# Reading a minibinder interface through its side chains

The target is a sensory transduction histidine kinase from Methanosarcina.

Target sequence: MSSTPESAALANHNGKLAEEIVQALLPGLVYVGADLDAEYMGRPLEIKSCQMVCQASDRGQRPGRFWFRGDQDQALKEEDGYYALVVLDLGNACFFCLAEARELLKDFSGAMTVSWRTIARRVV

Starting minibinder sequence: MTEEELSLKLTAADTEGIIVVLKAAKKGEGIEETIRRHFAEMKKELTNEEYIIVLERVARAAKAFGERTEEAERVVREILAEAQ

Folding the sequences together gives this model.
């Protein structure tokens, strides 16, 4: 899906909002290094967010999807890192999951998306 | 700060409610009883306004999940109507 200026602005806003929410939800989250990478309990952490509902087609509503990169996932696994996964209902977090990267996704290359419904079904 | 604490409280309640909805829908049996029991307990820890907010969000999540959660969504929306 190609983005419009409004879509890009919304995606950027949601990413910043998710960072603020995760920082509030995880006491002890810190940003380290020149790149200000997130860490939690001395291990790297990647923040992922999606909307609760997205328009998959002109007529359909579907659960939003997290977008994962294989190189990022591999790096997190090598360092016993975390994903912090946030689902937003407009401007509010409605679902939060802190997951170890080694346990969340099977190894993959390239990129993949996973609906938050799939993630939520795996979390007990 | 109270506002931050409230935000974290509601996020936790939303997450727990959504998980219960998904588990009840996956089991496919005793959906209404499971959901009503959960929200009756959750209600004890929330103000009525907070409870309504959580129910609205859980209902929206259930709707987004589609047909497999249709009965669960109906139950959550009934509870929401009773709370308003």
């Amino acid at each position: 899906m190609s983005s419009t200026p409004e879509s890009a602005a919304l995606a950027n806003h949601n990413g910043k909002l998710a960072e603020e929410i995760v920082q509030a939800l995880l006491p002890g989250l810190v940003y380290v290094g020149a790149d200000l990478d997130a860490e939690y309990m001395g291990r790297p952490l990647e923040i992922k967010s999606c909307q609760m509902v997205c328009q998959a087609s002109d007529r359909g509503q579907r659960p939003g999807r997290f977008w994962f990169r294989g190189d990022q996932d591999q790096a997190l696994k090598e360092e016993d890192g975390y994903y912090a996964l946030v689902v937003l209902d407009l401007g509010n977090a409605c679902f939060f999951c802190l997951a170890e990267a080694r346990e969340l996704l099977k190894d993959f290359s390239g990129a993949m998306t996973v609906s938050w419904r799939t993630i939520a079904r795996r979390v007990v | 700060m109270t506002e931050e604490e409230l935000s974290l409280k509601l996020t936790a309640a939303d997450t727990e409610g959504i998980i219960v909805v998904l588990k009840a829908a996956k089991k496919g049996e005793g959906i209404e009883e499971t959901i009503r029991r959960h929200f009756a307990e959750m209600k004890k820890e929330l103000t009525n306004e907070e409870y309504i907010i959580v129910l609205e969000r859980v209902a929206r999540a259930a709707k987004a999940f589609g047909e497999r959660t249709e009965e669960a969504e109906r139950v959550v929306r009934e509870i929401l109507a009773e709370a308003q």

All structures and effects on binding described here are computed predictions, not laboratory measurements.

## 1. Tyrosine at position 18

Tyrosine in place of the binder's Ile18 is predicted to weaken binding. In the starting design, this isoleucine on helix 1 rests against the target's Phe95 and Trp116. The mutant cannot be placed reliably on the target, so the cause is uncertain, but tyrosine's hydroxyl may be unwelcome on such an oily patch. The starting design remains the current lead.

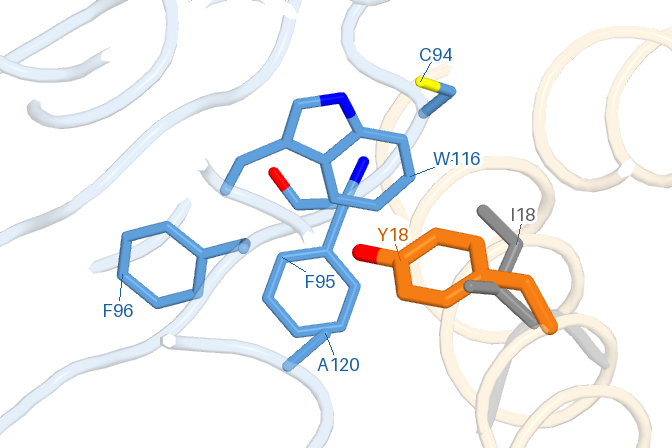
Tyrosine (orange) in place of Ile18 (gray), overlaid on the earlier design's pose, with target residues including Phe95 and Trp116 in blue. Only one of the repeated predictions is pictured each time, with dashes for its possible hydrogen bonds; the description keeps to bonds found in a majority of the models.

## 2. Leucine at position 60

With leucine in place of Arg60, the binder scores below the current lead. The arginine, on helix 3, lies against the target's Met52 and forms a salt bridge with its Asp89. No dependable complex emerges for the mutant. Leucine could plausibly suit the methionine, but it has no charge to offer the aspartate.

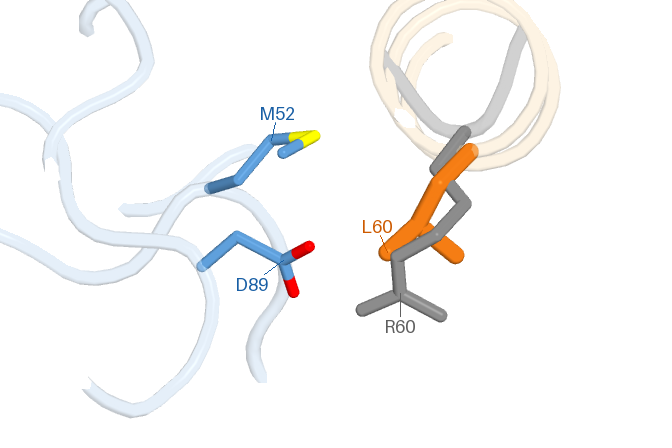
Leucine in place of Arg60, beside the target's Met52 and Asp89.

## 3. Arginine at 4, phenylalanine at 22

Arginine in place of Glu4, together with phenylalanine in place of Leu22, gives a predicted loss. Both original residues sit on helix 1, where Glu4 meets the target's Ala24 and Leu22 its Ala120. One replacement reverses a charge and the other adds a rigid ring. With the mutant's position unresolved, neither can be singled out.

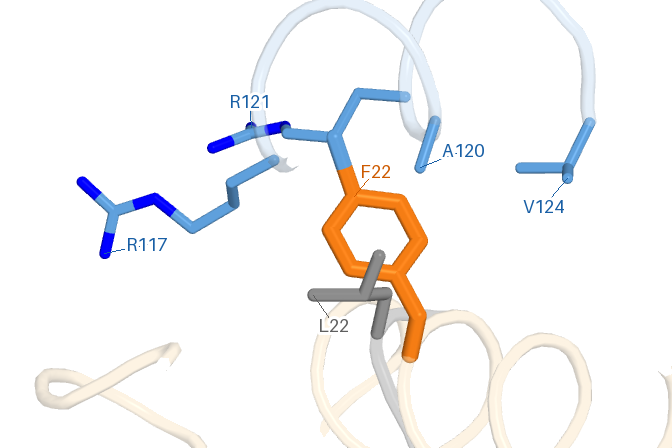
Phenylalanine in place of Leu22, near the target's Ala120, Arg121 and Val124.

## 4. Alanine at 19, tyrosine at 22

A mutant with alanine in place of Ile19 and tyrosine in place of Leu22 ranks lower. In the current lead, Ile19 leans on the target's Phe95 and Leu22 on its Ala120. The new contacts are too uncertain to read. Alanine may leave the target's ring less covered, tyrosine may fit poorly, or both.

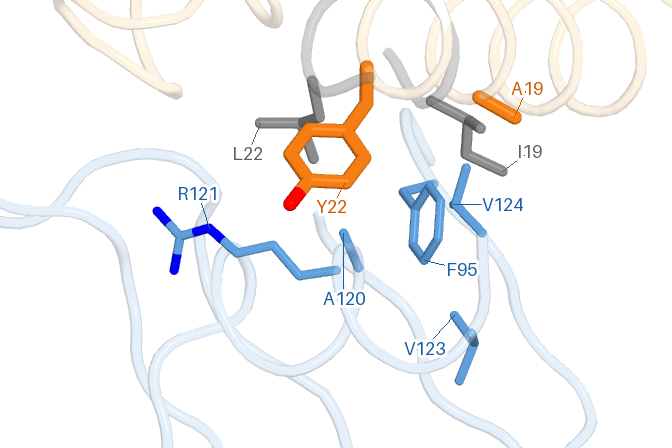
Tyrosine in place of Leu22 and alanine in place of Ile19, with the target's Phe95, Ala120 and Val124.

## 5. Tryptophan at position 18

Tryptophan in place of Ile18 scores below the current lead, which is still the starting design. The isoleucine's contacts with the target's Phe95 and Trp116 give way to an arrangement that cannot be trusted. Tryptophan is largely hydrophobic too, so the size or shape of its double ring may be the problem.

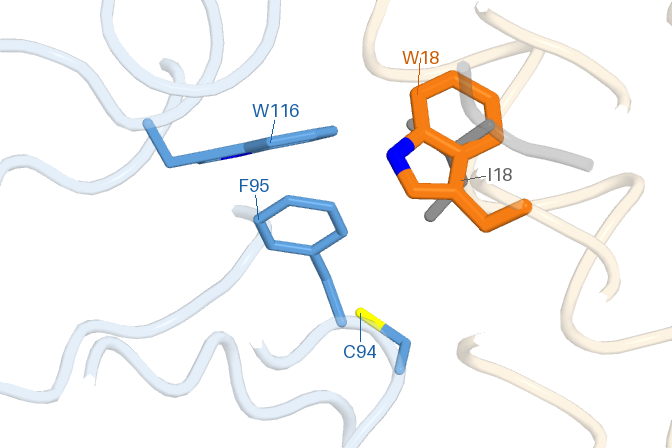
Tryptophan in place of Ile18, facing the target's Cys94, Phe95 and Trp116.

## 6. Isoleucine at 15, glycine at 57

Isoleucine in place of Thr15, combined with glycine in place of Arg57, brings a large predicted gain. On helix 1, Thr15 touches the target's Phe95 and hydrogen-bonds to its backbone at Cys94 and Phe96. Ile15 instead packs along that strand, against Ala93, Phe95 and Phe96. On helix 3, Arg57 rests on the target's Asn92, whereas glycine makes no lasting contact.

The surrounding interface shifts too. The binder's Lys26 gains a hydrogen bond to the backbone of target Val124, and binder Ala64 meets target Met52, while contacts made by the binder's Glu4, Thr11 and Asp14 drop away. A nonpolar side chain probably suits this hydrophobic strand better, although the two replacements are not tested apart. Both carry forward in the current lead.

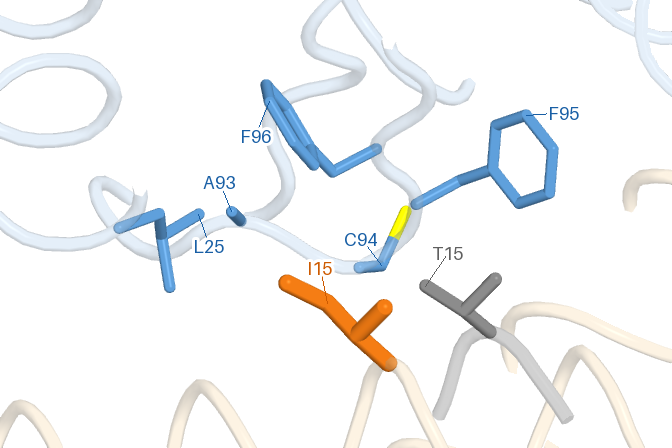
Isoleucine in place of Thr15, with the target's Leu25 and Ala93 through Phe96.

## 7. Tryptophan at 22, isoleucine at 61

Tryptophan in place of Leu22 and isoleucine in place of Ala61 are together predicted to weaken binding greatly. In the current lead, Leu22 touches the target's Val124, and Ala61 on helix 3 sits against its Cys94. The mutant has no clear docking position. Both replacements add bulk, so crowding at either site is a reasonable guess.

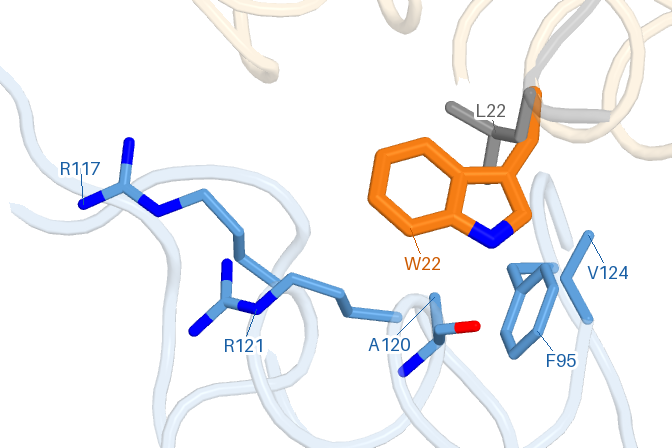
Tryptophan in place of Leu22, overlaid on the earlier design's pose near the target's Phe95, Ala120 and Val124.

## 8. Glutamate at position 23

Glutamate in place of Lys23 ranks far lower. The lysine, on helix 1, lies against the target's Val124, and with the charge reversed the complex becomes uncertain. Val124 ends the target chain as modelled, so its terminal carboxylate might repel a glutamate, but the packing contact alone does not explain so large an effect.

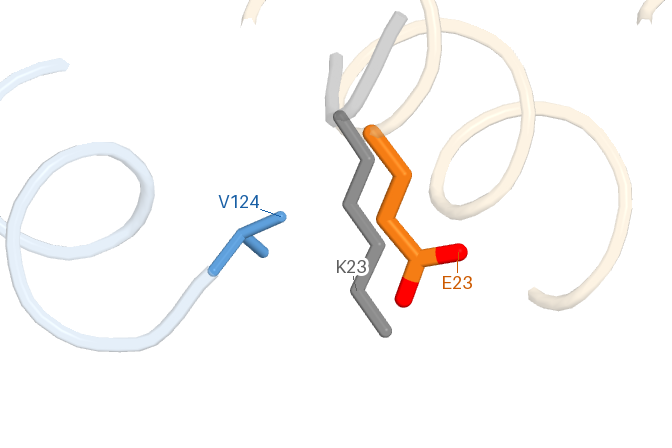
Glutamate in place of Lys23, next to the target's Val124.

## 9. Threonine at position 14

Threonine in place of Asp14 is predicted to strengthen binding. On helix 1, either residue only grazes the target's Ala93 and Cys94, and the new contact is elsewhere, between binder Arg60 and target Met52. The local contacts therefore say little. Removing a charge beside a hydrophobic strand may make the interface easier to bury. This mutant becomes the current lead.

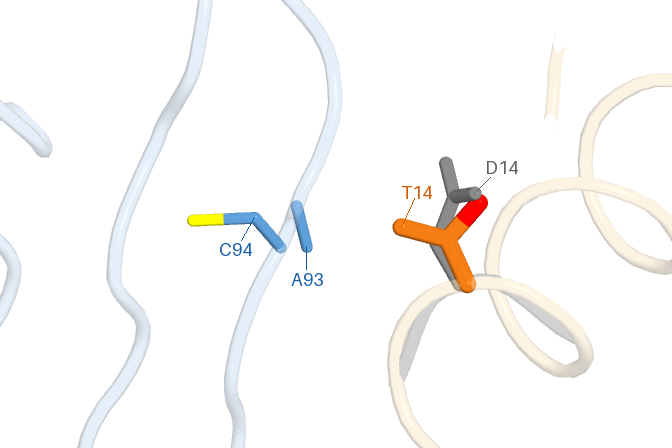
Threonine in place of Asp14, beside the target's Ala93 and Cys94.

## 10. Glutamine at 14, glutamate at 65

Pairing glutamine in place of Thr14 with glutamate in place of Phe65 produces a large predicted loss. Thr14 hardly reaches the target, but Phe65 on helix 3 nestles against the target's Trp116, Arg117 and Ala120. The mutant yields no credible bound structure. Losing the ring seems the likelier cause, even though nearby target arginines might look inviting for an acid.

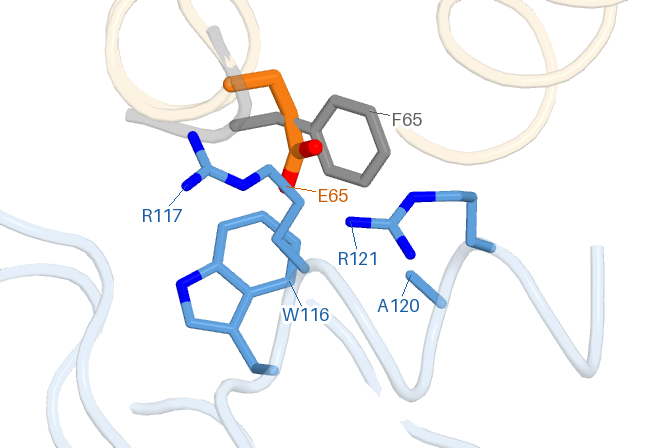
Glutamate in place of Phe65, overlaid on the earlier design's pose with the target's Trp116, Arg117, Ala120 and Arg121.

## 11. Glutamate at 23, methionine at 26

With glutamate in place of Lys23 and methionine in place of Lys26, the binder scores far below the current lead. Lys23 contacts the target's Val124, while Lys26 only brushes its Arg121 and Val124. Where the mutant would sit is unclear. Glutamate at 23 already ranks far lower on its own in mutant 8, so methionine offers no rescue, and its separate effect is unknown.

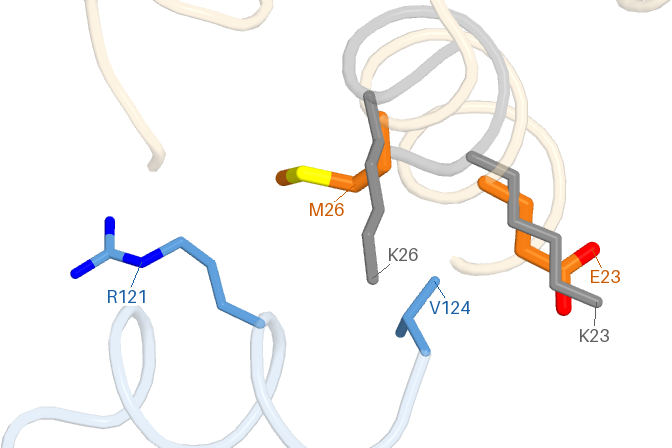
Methionine in place of Lys26 and glutamate in place of Lys23, near the target's Arg121 and Val124.

## 12. Aspartate at 60 and 67

Aspartate in place of both Arg60 and Glu67 is predicted to weaken binding sharply. Arg60's packing against target Met52 and its salt bridge to target Asp89 disappear, leaving two acids close together. In the binder's loop, Asp67 keeps the salt bridge that Glu67 makes with target Arg121 and also packs against it.

Elsewhere, binder Arg68 comes near the like-charged target Arg121, and binder Leu8 leaves target Leu25. The charge reversal at 60 is the main suspect, in keeping with mutant 2.

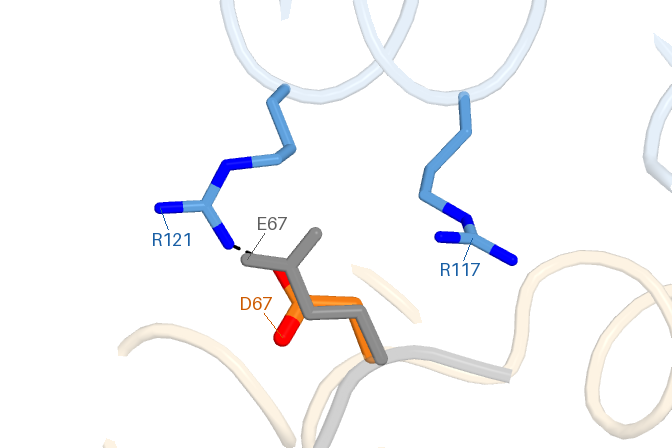
Aspartate in place of Glu67, with the target's Arg117 and Arg121.

## 13. Leucine at 15, phenylalanine at 23

The mutant carrying leucine in place of Ile15 and phenylalanine in place of Lys23 ranks far lower. In the current lead, Ile15 spans the target's strand from Ala93 to Phe96, and Lys23 meets its Val124. The prediction offers no firm picture of the new contacts. Leucine's different branching may fit the strand less well, but removing Lys23 could also account for the result.

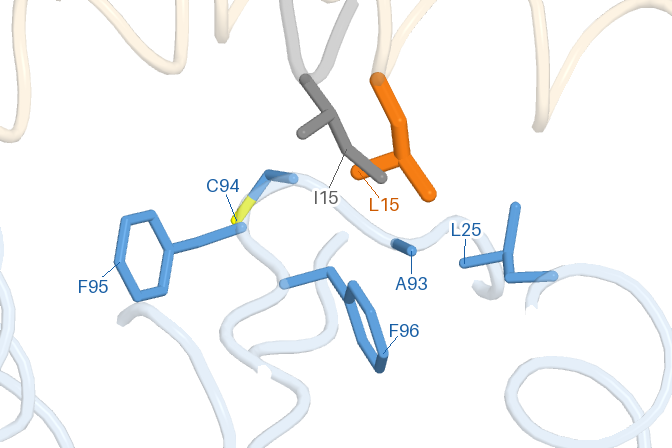
Leucine in place of Ile15, with the target's Leu25 and Ala93 through Phe96.

## 14. Glutamine at 14, serine at 65

Glutamine in place of Thr14, this time with serine in place of Phe65, is a predicted loss. Gln14 packs against target Cys94, which threonine only skims. Ser65 still touches target Trp116 but gives up the contacts with target Arg117 and Ala120, including a backbone hydrogen bond.

The binder's Ile18 and Leu22 settle onto target Phe95, while its Leu8 loses target Leu25 and its Arg68 approaches target Arg121. The added packing apparently cannot make up for a small polar residue at 65.

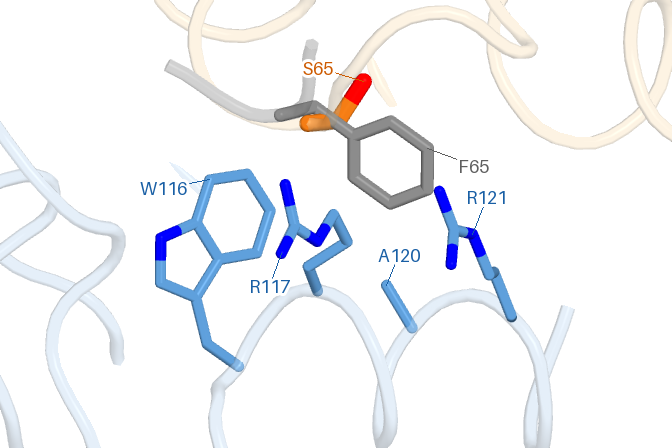
Serine in place of Phe65, facing the target's Trp116, Arg117, Ala120 and Arg121.

## 15. Phenylalanine at 18, glutamine at 64

Phenylalanine in place of Ile18, with glutamine in place of Ala64, scores above the current lead. Ile18 makes only glancing contact with the target's Cys94 and Phe95, whereas Phe18 packs against its Phe95 and Trp116. On helix 3, Gln64 retains alanine's contact with target Met52, reaches target Val53 and adds a backbone hydrogen bond with target Arg117.

Binder Thr11 also gains contact with target Ile21 and a hydrogen bond to target Asn92, though the binder's Leu8 and Arg60 release target Leu25 and Met52, respectively. Phenylalanine may supply aromatic packing without tyrosine's hydroxyl or tryptophan's bulk. Those two are tested in a different background, however, and Gln64 may share the credit. Both replacements join the current lead.

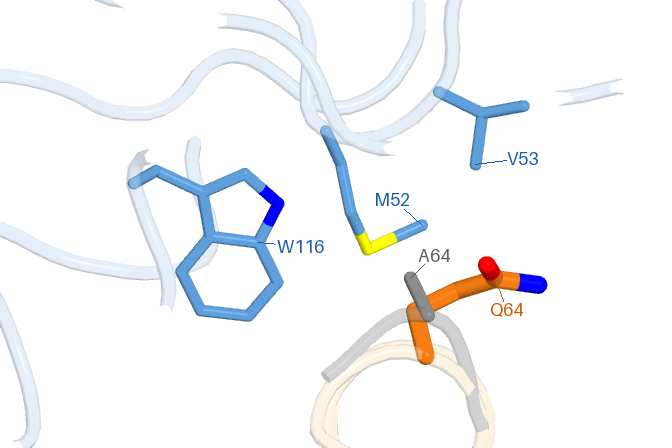
Glutamine in place of Ala64, near the target's Met52, Val53 and Trp116.

## 16. Alanine at 57, methionine at 65

Alanine in place of Gly57 and methionine in place of Phe65 leave predicted binding essentially unchanged. Either residue at 57 scarcely meets the target's Asp89. Met65 keeps the ring's contacts with the target's Trp116, Arg117 and Arg121, losing Ala120 but adding a backbone hydrogen bond with Arg121. Binder Gln64 gains target Trp116, while the binder's Thr11 and Arg68 lose some packing. A long nonpolar side chain seems an adequate substitute at 65, but the current lead stays as it is.

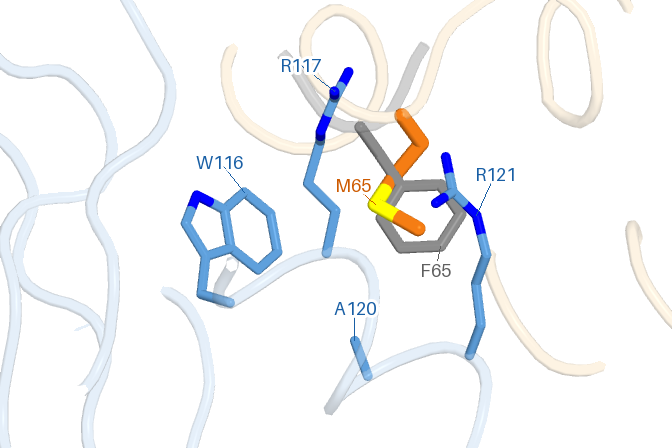
Methionine in place of Phe65, with the target's Trp116, Arg117, Ala120 and Arg121.

## The resulting design

Mutant 15 is the best overall and ranks far higher than the starting design. It carries the replacements Thr14, Ile15, Phe18, Gly57 and Gln64, and its interface is predicted with confidence.

Final sequence: MTEEELSLKLTAATIEGFIVVLKAAKKGEGIEETIRRHFAEMKKELTNEEYIIVLEGVARAAKQFGERTEEAERVVREILAEAQ

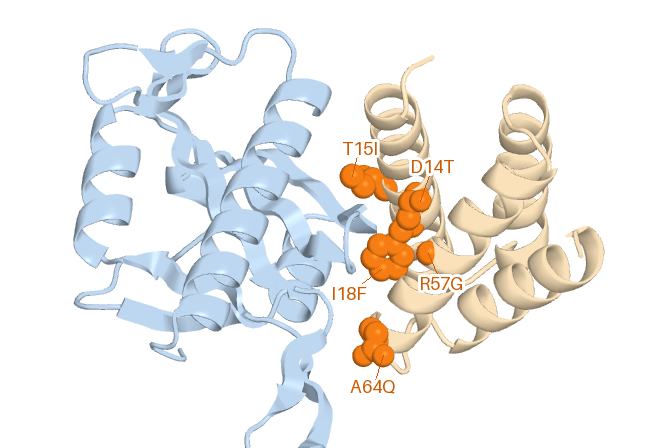
The final complex, with the target in pale blue, the binder in pale orange and side chains that differ from the start as orange spheres.

## What this target wants from a binder

The predictions favor a hydrophobic face on helix 1, laid along the target's strand from Ala93 to Phe96. The binder's Ile15 covers that strand, its Phe18 bridges target Phe95 and Trp116, and its Ile19 and Leu22 complete the packing around Phe95. At the margins, they favor threonine over aspartate at binder position 14 and keeping lysine at 23.

On helix 3, they favor arginine at 60 to pair with target Asp89, and a large nonpolar residue at 65, phenylalanine or perhaps methionine, against the target helix bearing Trp116 and Arg117. The top design also has small residues at 57 and 61, and a glutamine at 64 that reaches target Met52 and Val53.

The clearest things to avoid, each predicted to weaken binding on its own, are tyrosine or tryptophan at binder position 18, glutamate at 23 and leucine at 60. Paired replacements argue more tentatively against leucine at 15, alanine at 19, aromatic rings at 22, an acid at 60, extra bulk at 61, and a small polar or acidic residue at 65.